# Editing a nanobody against a helix-turn-helix domain-containing protein

The target is a helix-turn-helix domain-containing protein from Enterococcus cecorum.

Target sequence: MDKKAIGERIRLIRLSKGMTLEEFGKLFNTSKGIISRWENGEGLPRPERLVRLSEISGKSVEYILYGK

Starting nanobody, numbered sequentially along the chain: QVQLQESGGGLVQPGGSLRLSCAASGLFSSIKYAGWFRQAPGKEREFVAMISMSSGITDYADSVKGRFTISRDNGKNTVYLQMDSLKPEDTAVYYCAASTTNDGFIVNSGGDASWGQGTQVTVSS

This is the structural model for those sequences.
């Protein structure tokens, strides 16, 4: 599992929506610091947050994790 | 600072293809993310495609996935959008955007993205 690639896909999702780290964090009731750590590959979202990411983005959890 | 110039727009029949180019000048090596956005008359600017310049990872709007391909040529300071299977609803002014930061595509005031002046794509019989 490539945490850097996962982080890049999360960042692209946020950037495509035109959101700041703070705005994006509000969608998960979390801080911009946590979003930044995800995007930099310094931690993975827990499964429930991956599902939320998928719902928000319209991308599958499989795409987010594996680029497929 | 980065200056962007789009080219390759034009009139094409439904089902046709066009290739847009975005040539960058200035601090090209500082670009982290590049993308294409479009705006149809009476509508808001919408995301089309984006590429990470370092990793090559891409993302697409659902409406263009499978038909459009974003790519880059770092040696020529250029980002491309190959548009295949064009439809009338793809008609818009297409803008290239580039950012030197991880937050550069924020479309509200204060974003750091550089934008081109746009190129018209018209899909009509």

All structures and outcomes here are computational predictions rather than measurements.

## Step 1

Problem: Can S52T+D59G be regarded as beneficial for engaging the target?

Solution: No, it is predicted to be highly detrimental. In the parent sequence, the best design so far, binder Ser52 hydrogen-bonds to target Glu8, while binder Asp59 meets target Leu12 and forms a salt bridge with target Lys59. The variant cannot be reliably placed. Losing the charge may matter, but neither edit is tested alone.

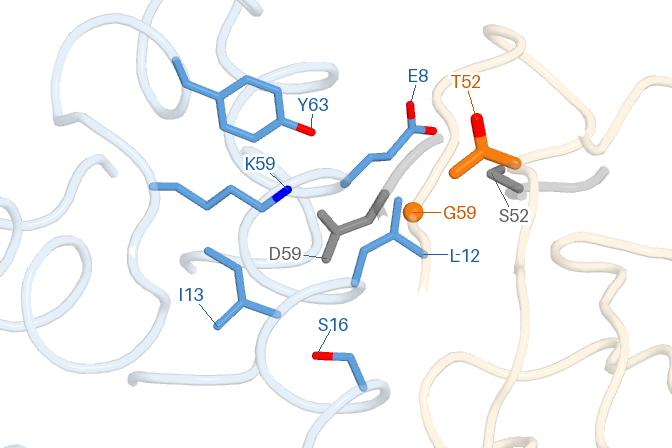
S52T+D59G near target Glu8, Leu12 and Lys59, with old side chains gray, new ones orange and target residues blue. Only one of the repeated predictions is pictured each time, with dashes for its possible hydrogen bonds; some don't hold up in repeat predictions, and the text doesn't count them.

## Step 2

Problem: Is binding gained or reduced with Y33W+N102Y?

Solution: Reduced, by prediction. Binder Tyr33 hydrogen-bonds to target Glu8 and Arg11 and lies against Leu12 and Leu15. Tryptophan, bulkier and lacking the hydroxyl, keeps only Leu15. Binder position 102 retains its contacts, so suspicion falls on Y33W.

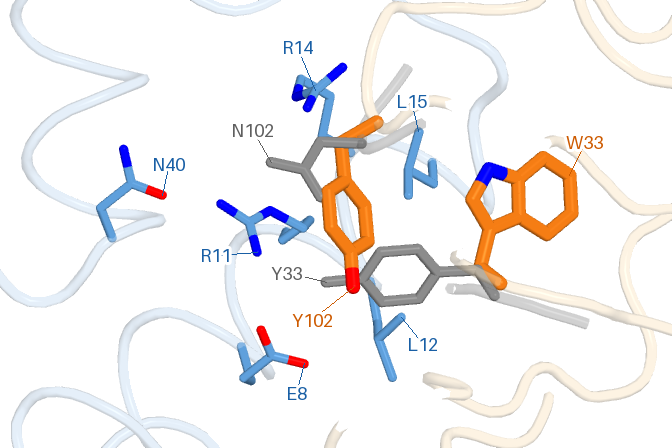
Y33W+N102Y near target Glu8, Arg11, Arg14 and Leu15.

## Step 3

Problem: For binding, is Y33K+I106Y an upgrade or a downgrade?

Solution: A large predicted downgrade. No dependable binding mode emerges. Lysine would put a positive charge near target Arg11, and tyrosine may not fit where binder Ile106 meets target Gly18, Met19 and Thr20.

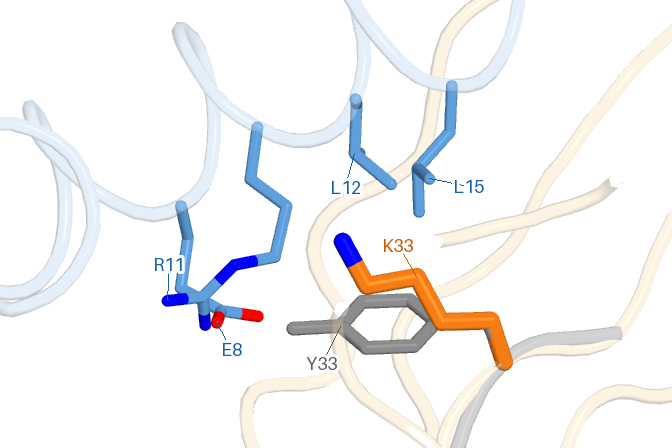
Y33K laid onto the parent's pose, near target Glu8, Arg11, Leu12 and Leu15.

## Step 4

Problem: Would Y33T+N108L strengthen the binder's grip?

Solution: No, it weakens the modelled grip. Threonine keeps target Leu15 but seems too short to reach Glu8 and Arg11. Binder position 108 makes no lasting contact before or after.

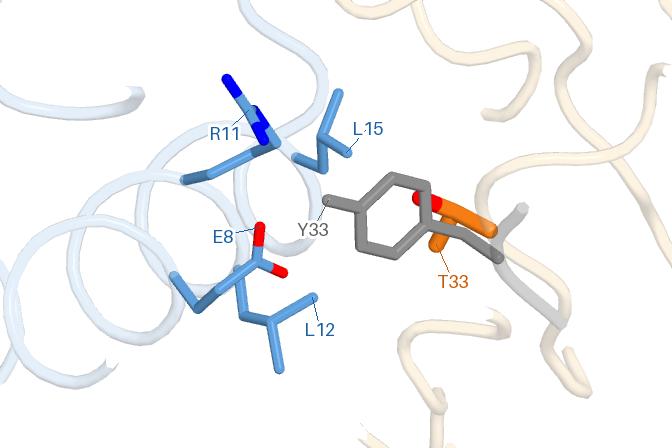
Y33T beside target Glu8, Arg11, Leu12 and Leu15.

## Step 5

Problem: Can I57L+T58R+D103G be considered beneficial?

Solution: No, it is computed to be detrimental. Binder residue 57 trades target Ala5 and Leu12 for Arg9, residue 58 loses its backbone hydrogen bond to target Tyr63, and glycine removes binder Asp103's salt bridge with target Arg14. Despite new contacts with target Ser16, binder Tyr33 loses its hydrogen bonds and binder Lys65 approaches the like-charged target Lys59, suggesting an unfavorable shift of the interface.

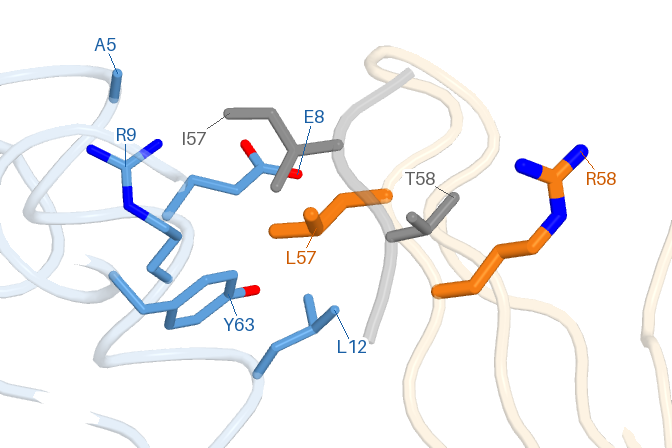
I57L+T58R near target Ala5, Arg9, Leu12 and Tyr63.

## Step 6

Problem: Is binding gained or reduced with N102Y+G104S+V107I?

Solution: Predicted binding is reduced. Like asparagine, binder Tyr102 rests on target Arg11 and makes a backbone hydrogen bond to Arg14. Binder Ser104 only grazes the target, and Ile107 has no stable partner there. These contacts do not explain the decline.

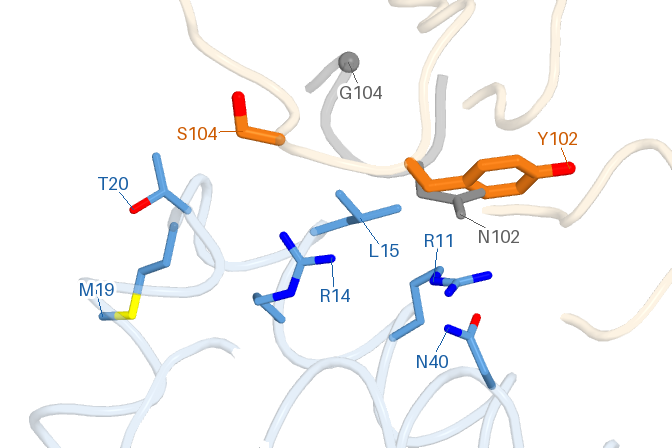
N102Y+G104S near target Arg11, Arg14, Leu15 and Thr20.

## Step 7

Problem: Is the S55R+I57L+G104S variant an upgrade or a downgrade?

Solution: A steep downgrade in predicted binding. Its placement is uncertain. Binder Ser55 hydrogen-bonds to target Glu8 in the parent; arginine offers a complementary charge but may be too long, though the other edits could also be responsible.

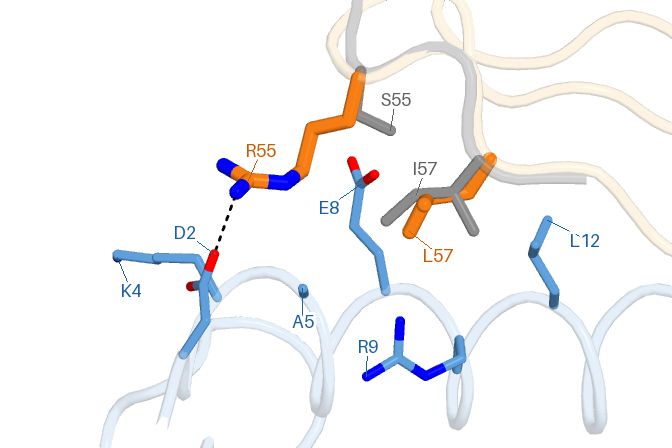
S55R+I57L near target Lys4, Ala5, Glu8 and Arg9.

## Step 8

Problem: Would Y33F+N102D+F105Y tighten the hold on the target?

Solution: No, the computed hold is far weaker. No trustworthy complex results. Phenylalanine lacks the hydroxyl that binder Tyr33 offers target Glu8 and Arg11, a plausible cost. The added charge at binder position 102 or the new hydroxyl near target Leu15 could also contribute.

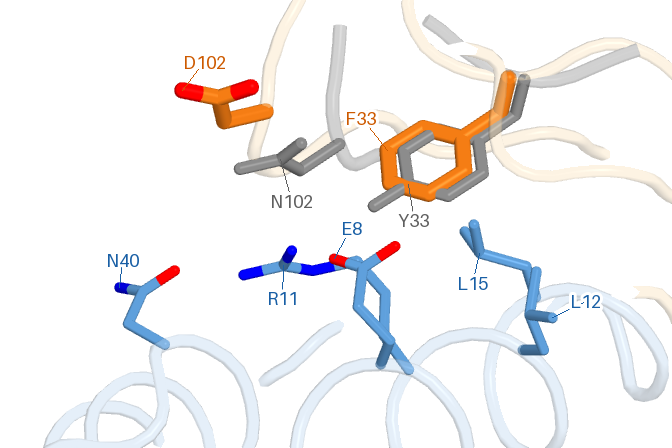
Y33F+N102D near target Glu8, Arg11 and Leu15.

## Step 9

Problem: Can M50L+G104Y+I106N be regarded as beneficial for engagement?

Solution: Yes, it is predicted to be beneficial. Binder Leu50 keeps methionine's hydrophobic contacts with target Leu12 and Leu15 and adds Ser16. Binder Tyr104 reaches target Thr20, where glycine only brushed Leu15, while binder Asn106 gives up the target's Gly18–Thr20 loop. The new packing may outweigh that loss. This variant becomes the parent sequence.

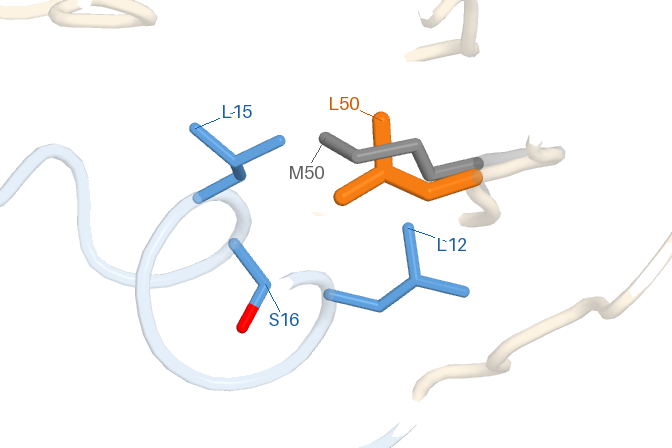
M50L beside target Leu12, Leu15 and Ser16.

## Step 10

Problem: Is binding gained or reduced with I57Y+D59A+N106H?

Solution: Greatly reduced, as modelled. The binder finds no convincing position. Alanine cannot reproduce binder Asp59's salt bridge to target Lys59 or the hydrogen bond it now makes to target Tyr63. Binder Tyr57 might also crowd target Ala5 and Glu8.

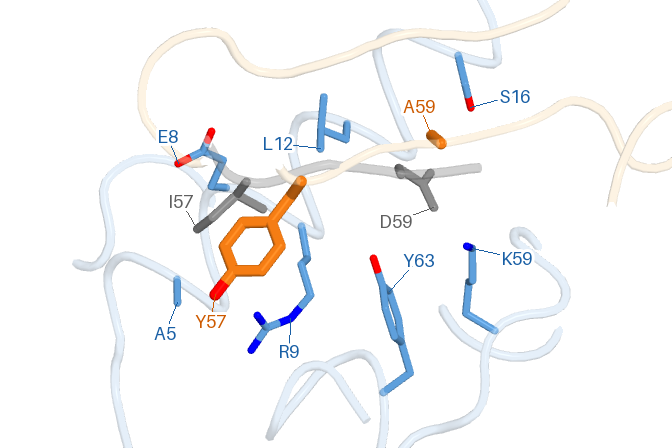
I57Y+D59A near target Ala5, Glu8, Lys59 and Tyr63.

## Step 11

Problem: For binding, is N102P+F105L an upgrade or a downgrade?

Solution: A predicted upgrade. Binder Pro102 preserves the contact with target Arg11 and the backbone hydrogen bond to Arg14, and binder Leu105 replaces phenylalanine against target Leu15. Unchanged partners leave the gain unexplained, although proline may stiffen the binder's CDR3 loop. Both edits join the parent sequence.

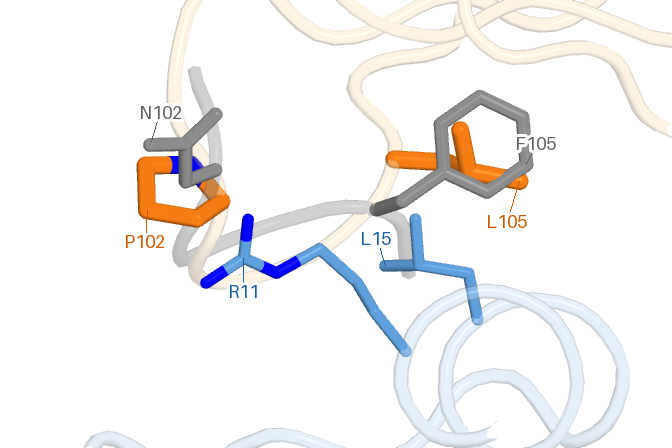
N102P+F105L beside target Arg11 and Leu15.

## Step 12

Problem: Would L50I+Y104F+L105I strengthen the grip?

Solution: No, it sharply weakens the predicted grip. Binder Ile50 and Phe37 lose target Ser16. Binder Ile105 leaves target Leu15, which binder Phe104 now meets. Isoleucine branches closer to the backbone than leucine and may fit these sites poorly. Gains elsewhere, including a salt bridge from binder Asp103 to target Arg14, do not compensate.

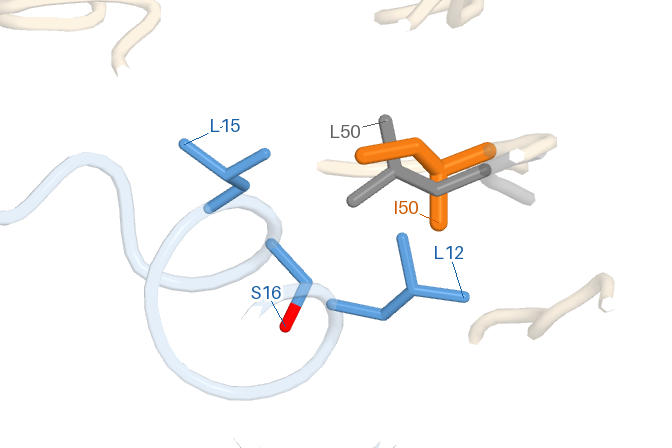
L50I beside target Leu12, Leu15 and Ser16.

## Step 13

Problem: Can L50M+D103F+Y104R be counted as beneficial?

Solution: No, it is expected to be detrimental. Binder Met50 keeps leucine's partners, and Phe103 adds target Leu21 while retaining a backbone hydrogen bond to target Arg14. Binder Arg104, like the parent's tyrosine, only skims the surface. The contacts offer no clear cause.

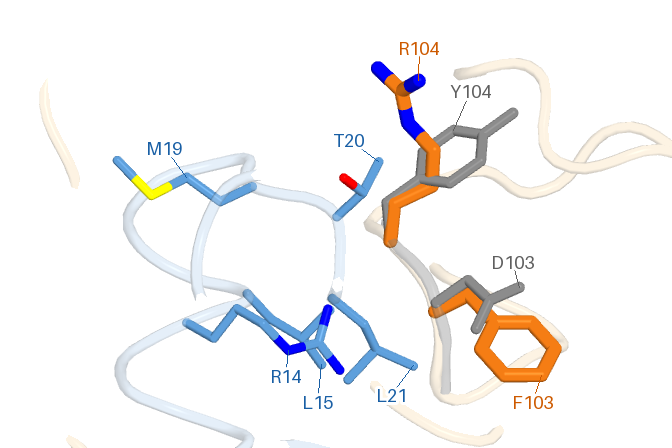
D103F+Y104R near target Arg14, Thr20 and Leu21.

## Step 14

Problem: Is binding gained or reduced with L50M+I57L+L105F?

Solution: Predicted binding is much reduced. The complex is too uncertain to interpret. Two edits restore starting residues and all three stay hydrophobic, which suggests that side-chain shape matters along this target helix.

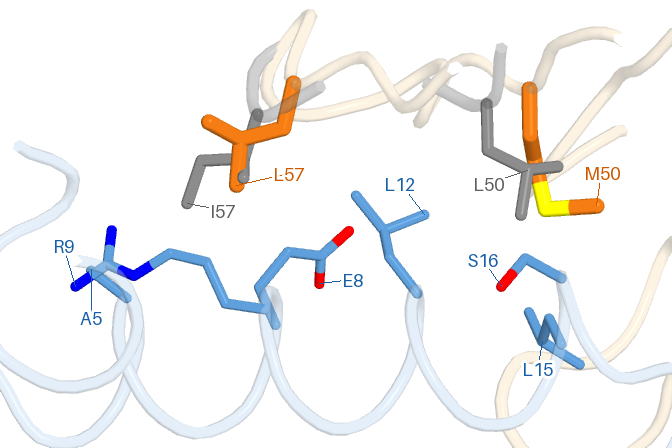
L50M+I57L near target Ala5, Glu8, Leu12 and Leu15.

## Step 15

Problem: Is the D103Y+S109P+G111S variant an upgrade or a downgrade?

Solution: An upgrade in computed binding. Binder Tyr103 keeps the backbone hydrogen bond to target Arg14 and settles against hydrophobic Leu21, while binder Tyr104 and Val107 gain target Gly18. Binder Pro109 and Ser111 make no persistent contact but may shape the loop. Phenylalanine also reaches Leu21 in step 13, so that contact cannot take sole credit. All three edits enter the parent sequence.

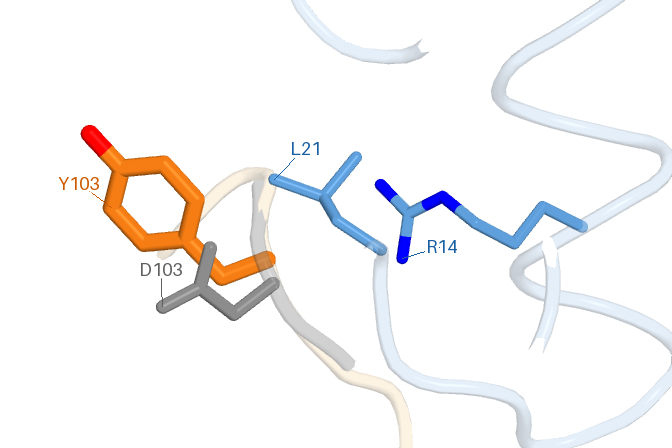
D103Y beside target Arg14 and Leu21.

## Step 16

Problem: Would T58G+V107F strengthen how the binder holds the target?

Solution: No, the modelled hold weakens greatly. Binder Gly58 retains the backbone hydrogen bond to target Tyr63, but binder residue 107 moves from target Gly18 to Lys17, and binder Leu50 loses target Leu12. The larger ring or glycine's flexibility may disturb the fit.

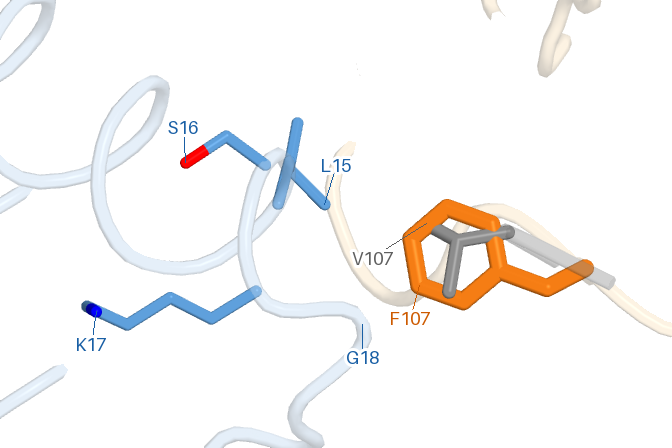
V107F near target Lys17 and Gly18.

## Step 17

Problem: Can L50M+I57L+D59F be regarded as beneficial?

Solution: No, it is predicted to be strongly detrimental. Binder Phe59 touches target Leu12, Ile13, Ser16, Lys59 and Tyr63 but forfeits aspartate's salt bridge and hydrogen bond. Binder Met50 loses target Ser16, and binder Leu57 shifts from target Ala5 and Glu8 to Arg9 and Leu12. Broader packing apparently cannot offset these changes.

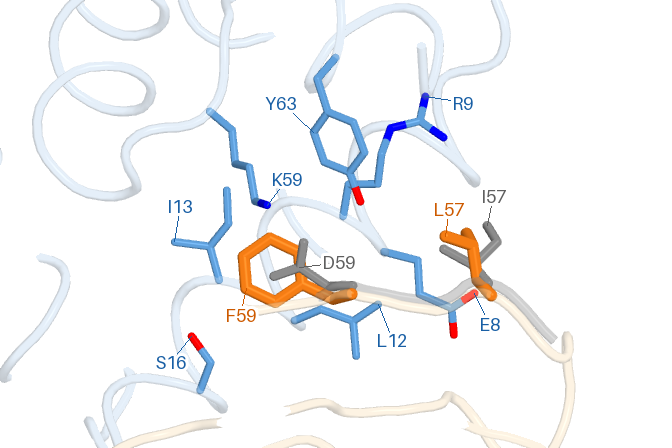
I57L+D59F near target Arg9, Leu12, Lys59 and Tyr63.

## What the predictions favor

The best design comes from step 15, carries M50L+N102P+D103Y+G104Y+F105L+I106N+S109P+G111S, and is predicted to bind far better than the start, with a confidently modelled interface.

Final sequence: QVQLQESGGGLVQPGGSLRLSCAASGLFSSIKYAGWFRQAPGKEREFVALISMSSGITDYADSVKGRFTISRDNGKNTVYLQMDSLKPEDTAVYYCAASTTPYYLNVNPGSDASWGQGTQVTVSS

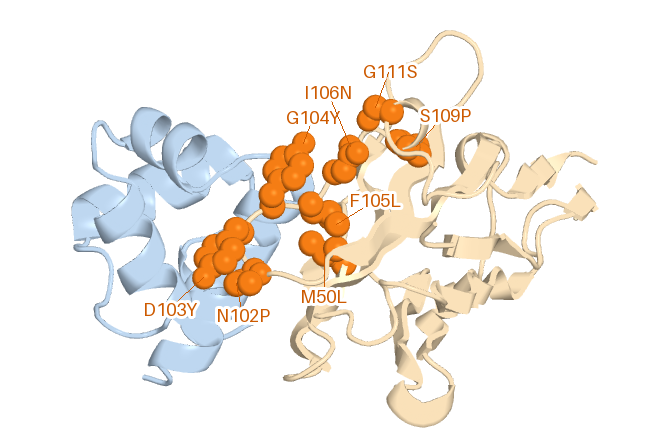
The final complex, with the target pale blue, the binder pale orange and side chains that differ from the start as orange spheres.

The predictions favor a binder that covers target Leu12 and Leu15 and satisfies the charged residues around them. Binder Tyr33 does both, offering a ring for packing and a hydroxyl for target Glu8 and Arg11. The binder's small, polar Ser52 and Ser55 also bond to Glu8, with Ile57 packed alongside. Its acidic Asp59 and Asp62 pair with target Lys59, and its Thr58 and Tyr60 add backbone hydrogen bonds.

Leucine is favored at binder positions 50 and 105, against target Leu15, while binder Phe37 and Phe47 cover target Ser16. In CDR3, the preferred combination sets Pro102 against target Arg11, Tyr103 against target Arg14 and Leu21, and Tyr104 and Val107 against target Gly18.

The predictions discourage replacing binder Tyr33, Ile57, Thr58 or Asp59, putting isoleucine at 50 and 105, or enlarging Ser52, Ser55 or Val107. Because every step combines edits, these preferences are inferred from groups of changes rather than shown one residue at a time.